Client: The target is Complex III subunit VII: MEPFHRVVGSWYRKQVQKELVKYGLRYDDLLDPKMNLDVKEALNRLPQREVDLRNQRIKRAIDISQKHTELPDELKKLQTPFNFYLKPVVEKIEAENAERAELGTGKPYDRQIP

The starting binder is: SKALEERVIRRLRFILENVDSMPAAVRKVKLKISIPYIHGILMAGTFSKKSRRILREIRKKLKKKLAAQ

Modelled complex:
């Protein structure tokens, strides 16, 4: 999974960081299992504690968004938006799928997002 | 490269077509980061004229979706 800065550089990374910390989200929280089968499988492999923490972050973000507000500045400073907790699992799945494609047993799936 | 441009456009179209099915906060963030992503590509000027035209069309539709949030 290629990070967003590959195309547009550090300015874009700062814009993404700014938006993520407003809602206490991580970049990998934006990866949607309904949109990407490798993300779905990665979530199935992730320890349940990490899945629960992801769901709690998304639930908090929904509450913040519905109230039209942001996390307090003190909490924004504590966020880890670029803790890519799902990326290594997705990359492992991609490697497995690529091996199967070389052996004629599967096809690559586009799972990258902006 | 052509392959990169096609990959970027495909991903952005997929977001445009599917963002409404995401959880509300995720949808809002996806919209808010995709628009400046396209802006950055257009300012860099490295994509083809055809690809830039397509990106401007996608950005317009993403802005409309964001305004409806």
């Amino acid at each position: 999974m290629e990070p967003f800065h590959r195309v547009v550089g550090s300015w874009y990374r700062k814009q993404v960081q700014k938006e993520l910390v407003k809602y206490g989200l991580r970049y990998d929280d934006l990866l949607d299992p309904k949109m990407n089968l490798d993300v779905k499988e990665a979530l199935n492999r992730l320890p349940q504690r990490e899945v629960d923490l992801r769901n709690q972050r998304i639930k908090r973000a929904i509450d913040i968004s519905q109230k039209h507000t942001e996390l307090p500045d003190e909490l924004k400073k504590l966020q880890t938006p670029f803790n890519f907790y799902l990326k290594p699992v997705v990359e492992k799945i991609e490697a497995e799928n690529a091996e199967r494609a070389e052996l004629g047993t599967g096809k690559p799936y586009d799972r990258q997002i902006p | 490269s052509k392959a990169l441009e096609e990959r970027v456009i495909r991903r952005l179209r997929f977001i445009l077509e599917n963002v409404d099915s995401m959880p509300a906060a995720v949808r809002k963030v996806k919209l808010k980061i995709s628009i400046p992503y396209i802006h950055g590509i257009l300012m860099a000027g490295t994509f083809s004229k055809k690809s830039r035209r397509i990106l401007r069309e996608i950005r317009k539709k993403l802005k409309k979706k964001l305004a409806a949030q």

Consultant: All structures and binding changes here are computed predictions, unconfirmed by measurement.

Client: Round one makes F to I at position 14 and K to Y at position 30 of the binder. The old residues touch target M35 and L30, respectively. What happens?

Consultant: Predicted binding is reduced. Both contacts survive, and binder Y30 hydrogen-bonds to target L30's backbone. But binder S21 and V26 lose target K34 and L30, which may outweigh that gain.

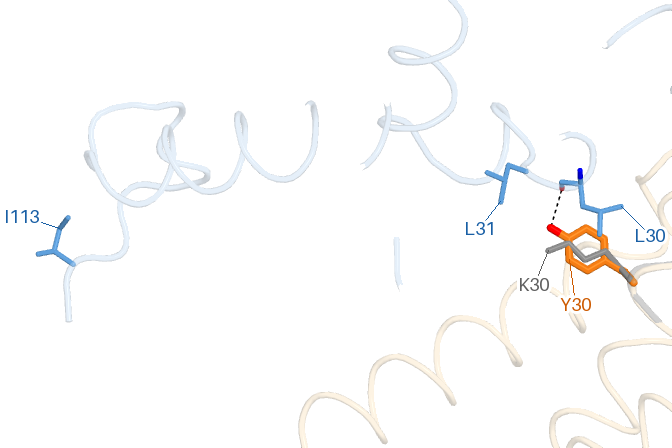
K to Y at position 30 near target L30, L31 and I113, with the old side chain gray, the new orange and the target blue. Each close-up shows one of several predicted models, with close polar atoms joined by dashes; only those that persist from model to model count as bonds in the text.

Client: Next come R to M at position 7, which has no steady contact in helix 1, and P to I at position 36, against target W11 in the binder's helix 2.

Consultant: Predicted binding is greatly improved, and this becomes the baseline. Binder M7 reaches target P3, while I36 covers target W11, Y12 and Q15. Removing a proline probably regularizes the helix, though the pair's effects are not separated.

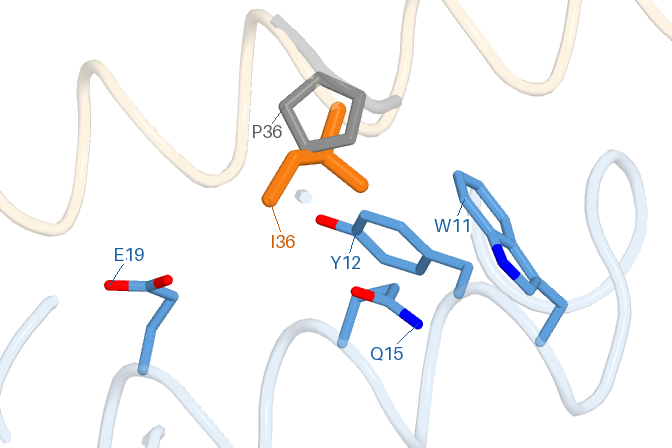
P to I at position 36, with target W11, Y12, Q15 and E19.

Client: What about I to V at position 33, touching target V16, and S to V at position 34, which has no steady partner?

Consultant: Predicted binding is essentially unchanged, so the baseline stays. Binder V33 keeps target V16 and adds L30, while position 34 remains free. A smaller hydrophobic residue apparently suffices at 33.

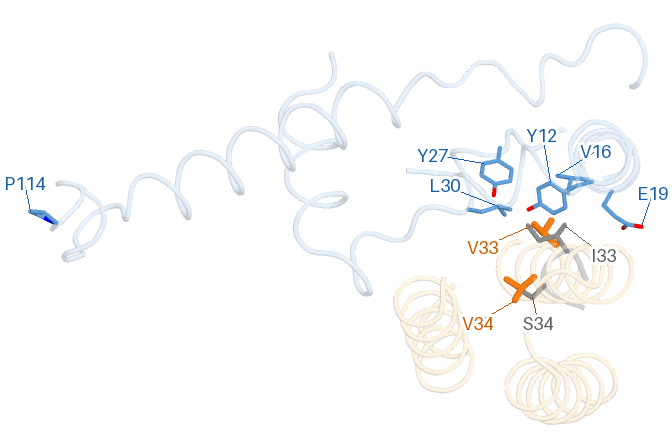
I to V at position 33 and S to V at position 34, near target V16 and L30.

Client: And S to L at position 34, with Y to V at position 37? That tyrosine contacts target F4, V8, Y12 and P114.

Consultant: This comes out behind in the prediction. Binder L34 gains target F4, but V37 loses target Y12 and P114. Valine is probably too short to span the patch the ring covers.

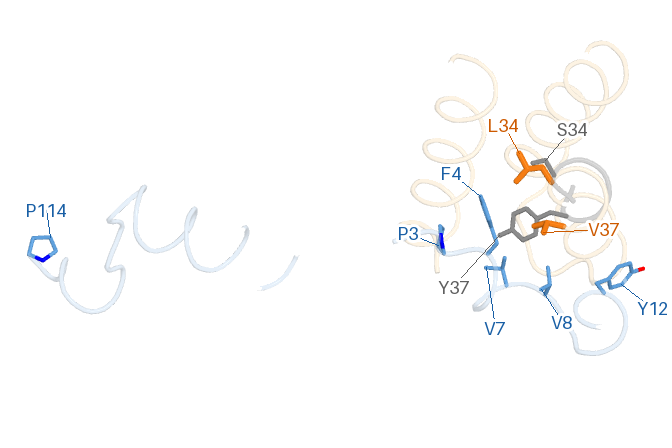
Y to V at position 37 and S to L at position 34, with target F4, V8, Y12 and P114.

Client: Now Y to I at position 37, on that same patch, joins S to W at position 21, which grazes target D32, K34 and M35.

Consultant: Predicted binding is much weaker. Binder W21 rests against target M35, and I37 keeps only target F4. Contacts with target I58 and A61 also disappear. Losing the tyrosine likely matters, though the bulky tryptophan may contribute.

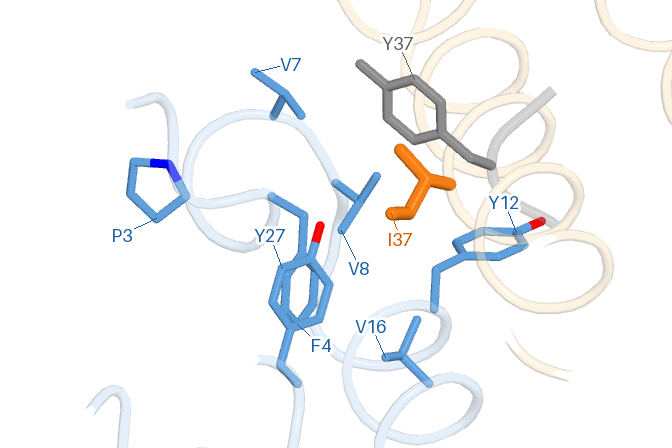
Y to I at position 37, with target F4, V8 and Y12.

Client: How do R to Y at position 11 and K to F at position 32 fare? The arginine touches target F4 and hydrogen-bonds to target R111's backbone. The lysine forms a salt bridge with target E19, near target K22.

Consultant: They are predicted to be harmful. Binder Y11 moves to target E2 and P3, and F32 lies against target E19. Losing two polar interactions plausibly costs more than relieving the repulsion between lysines saves.

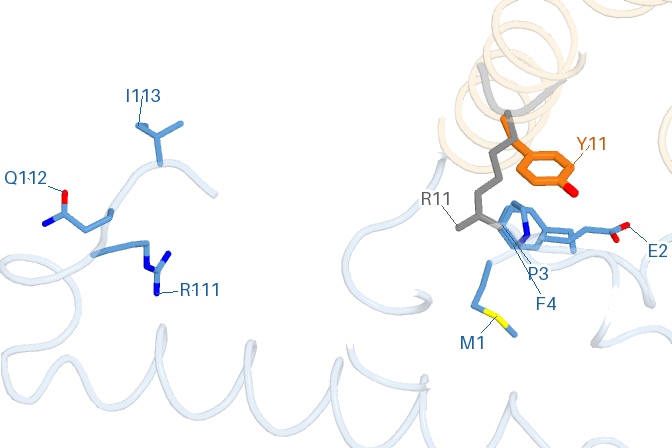
R to Y at position 11, with target E2, P3, F4 and R111.

Client: Take M to F at position 7, touching target P3, and G to Y at position 40, just brushing target V8 and W11.

Consultant: Predicted binding is reduced. Binder F7 switches to target Q112, and Y40 meets target V8, W11 and Y12. These added contacts do not explain the decline.

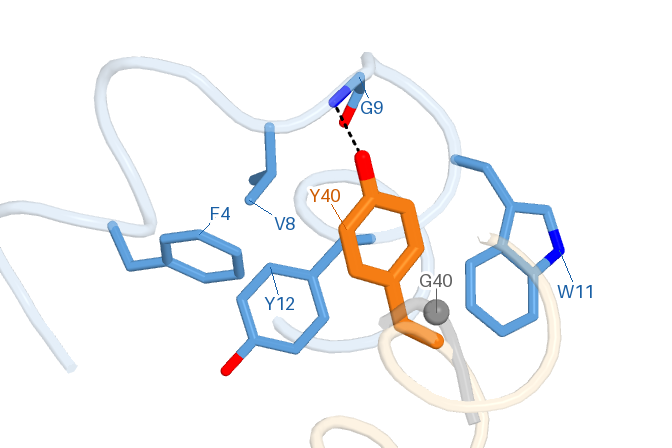
G to Y at position 40, with target V8, W11 and Y12.

Client: What of S to I at position 34, still unengaged, and Y to W at position 37, against target F4, V8, Y12 and P114?

Consultant: That comes out far behind in the prediction. Binder I34 finds no partner, and W37 retains only target Y12. Aromatic character alone seems insufficient; tyrosine's shape probably matters.

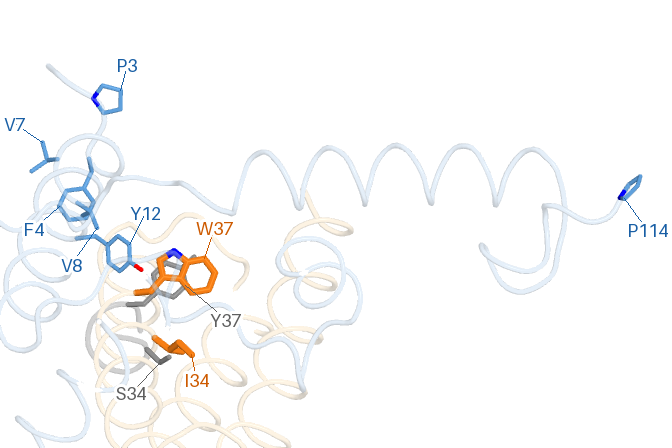
Y to W at position 37 and S to I at position 34, with target F4, V8, Y12 and P114.

Client: This round pairs V to R at position 26, touching target L30 and I58, with I to N at position 36, touching target W11, Y12 and Q15.

Consultant: Predicted binding is greatly reduced, and the binder shifts. Its R26 keeps both contacts and hydrogen-bonds to target D29's backbone, but approaches target R54. Binder N36 keeps only target W11. Charge repulsion and asparagine's poor helix propensity could both contribute.

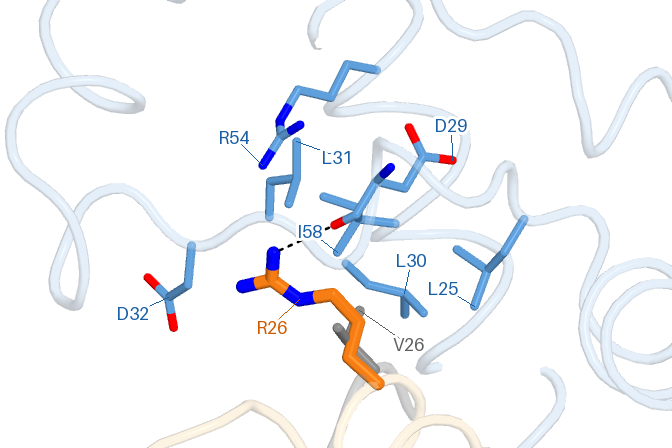
V to R at position 26, with target D29, L30, R54 and I58.

Client: What follows from M to S at position 7, beside target P3, and R to P at position 10, which lacks a steady contact?

Consultant: They are predicted to be harmless, and the baseline stays. Neither new residue engages the target. Binder M7 therefore looks dispensable, pointing to position 36 for round two's gain.

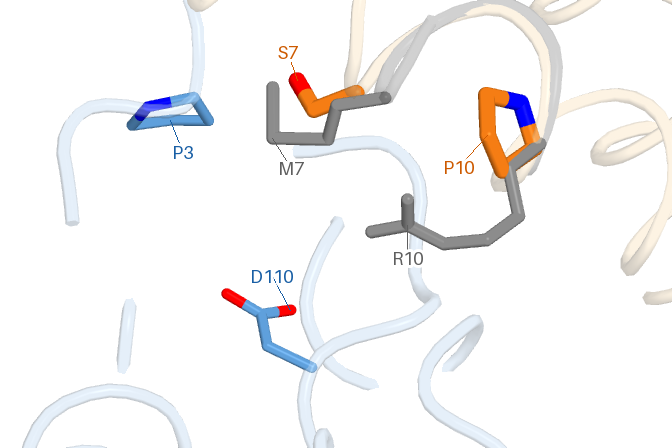
M to S at position 7 and R to P at position 10, with target P3 and D110.

Client: Consider M to Y at position 22 and K to H at position 28. The loop methionine contacts target L30, D32 and M35; the lysine skims target Y23 and S65.

Consultant: Predicted binding is much weaker. Binder H28 hydrogen-bonds to target Y23, but binder Y22 loses target L30, and positions 23 and 26 lose target I58. A rigid ring may fit this loop less well than flexible methionine.

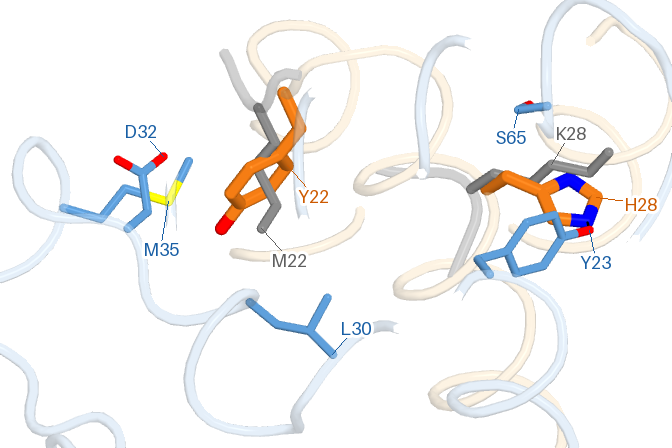
M to Y at position 22 and K to H at position 28, with target Y23, L30, D32, M35 and S65.

Client: And F to I at position 14, against target M35 and D110, with P to Y at position 23, against target I58 and I62?

Consultant: The pair is predicted to be very harmful. Binder I14 keeps only target M35, and binder Y23 only target I62. The proline may shape the loop, but isoleucine also features in round one's loss, so the cause is uncertain.

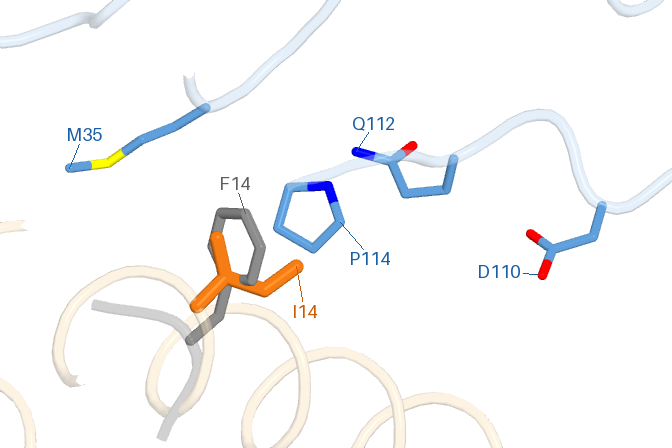
F to I at position 14, with target M35 and D110.

Client: Next are V to I at position 26, contacting target L30 and I58, and I to S at position 36, contacting target W11, Y12 and Q15.

Consultant: Predicted binding is about unchanged, and neither is kept. Binder I26 trades target I58 for L25, while S36 preserves isoleucine's partners. This suggests that escaping proline matters more at 36 than hydrophobic bulk.

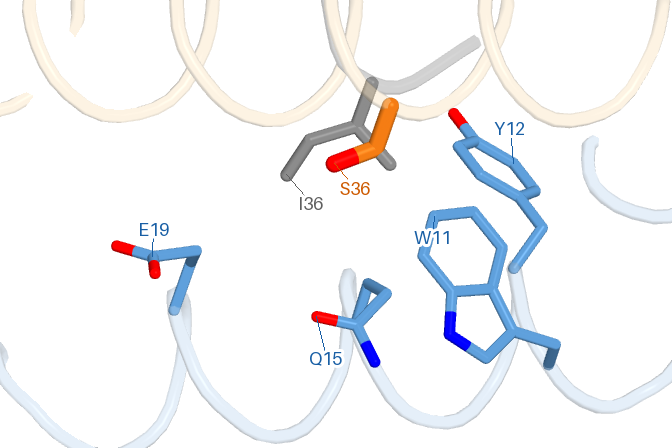
I to S at position 36, with target W11, Y12 and Q15.

Client: How about L to F at position 4 and M to Y at position 7? Both old residues touch target P3.

Consultant: They come out level in the prediction, leaving the baseline in place. Neither ring makes a steady contact, so target P3 seems to contribute little.

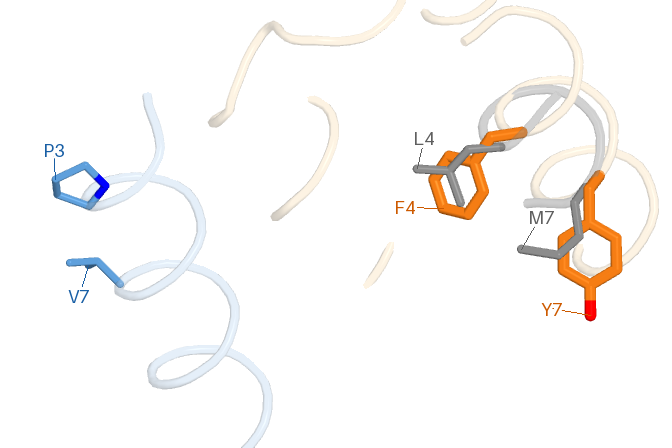
L to F at position 4 and M to Y at position 7, with target P3 and V7.

Client: Then V to P at position 26, beside target L30 and I58, with I to L at position 36, beside target W11, Y12 and Q15?

Consultant: Predicted binding is stronger, making this the baseline. Binder P26 keeps target I58, and L36 keeps target W11 and Y12. Hydrogen bonds form from binder S21 to target D32 and from binder I33's backbone to target Y12. Proline often suits a helix's first turn and leucine its middle, so either may improve the seating.

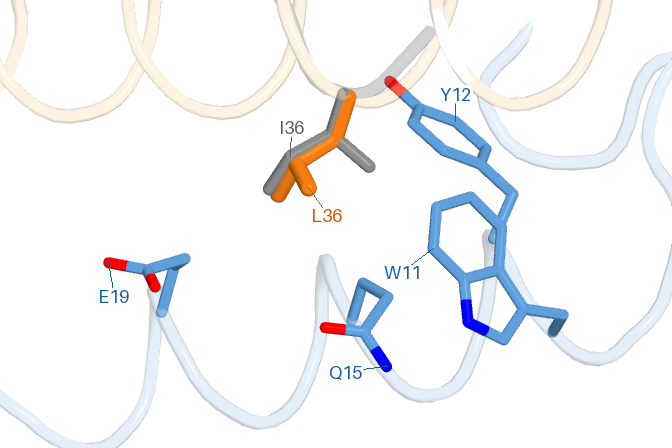
I to L at position 36, with target W11, Y12 and Q15.

Client: What about L to F at position 4, now touching target V7, and V to R at position 29, against target Y23 and L30?

Consultant: Predicted binding is greatly reduced, and the binder cannot be placed reliably enough to read contacts. Phenylalanine at 4 appears tolerated earlier, so the likelier cause is a long, charged arginine entering a hydrophobic site.

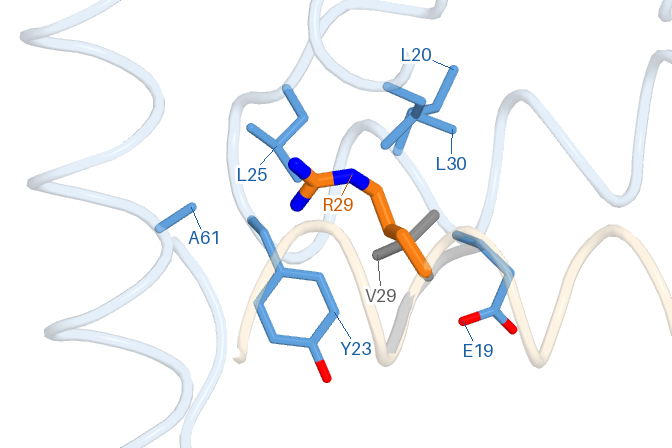
V to R at position 29, overlaid on the baseline's pose, with target L20, Y23, L25 and L30.

Client: Which design is best overall?

Consultant: Round fifteen's, with a confidently modelled interface and much stronger predicted binding than the start. It carries R to M at position 7, V to P at position 26 and P to L at position 36: SKALEEMVIRRLRFILENVDSMPAAPRKVKLKISILYIHGILMAGTFSKKSRRILREIRKKLKKKLAAQ

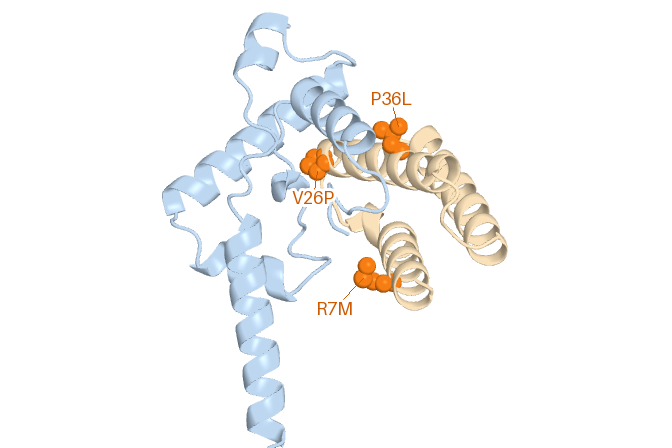
The final complex, target pale blue and binder pale orange, with the replacements as orange spheres.

Client: So what does this target want from a binder?

Consultant: The predictions favor a largely hydrophobic face on helix 2: proline at 26 against target I58, compact valine at 29 against target Y23 and L30, isoleucine or valine at 33 against target V16, leucine at 36 against target W11 and Y12, and tyrosine at 37 spanning target V8 and Y12. They also favor keeping binder F14, M22 and P23, with polar S21 and positive K32 meeting target D32 and E19. Position 7 looks permissive.

They disfavor arginine at 26 or 29, proline or asparagine at 36, aromatic rings at 21 to 23, and replacing binder Y37. Since every round pairs two replacements, these individual preferences remain inferences.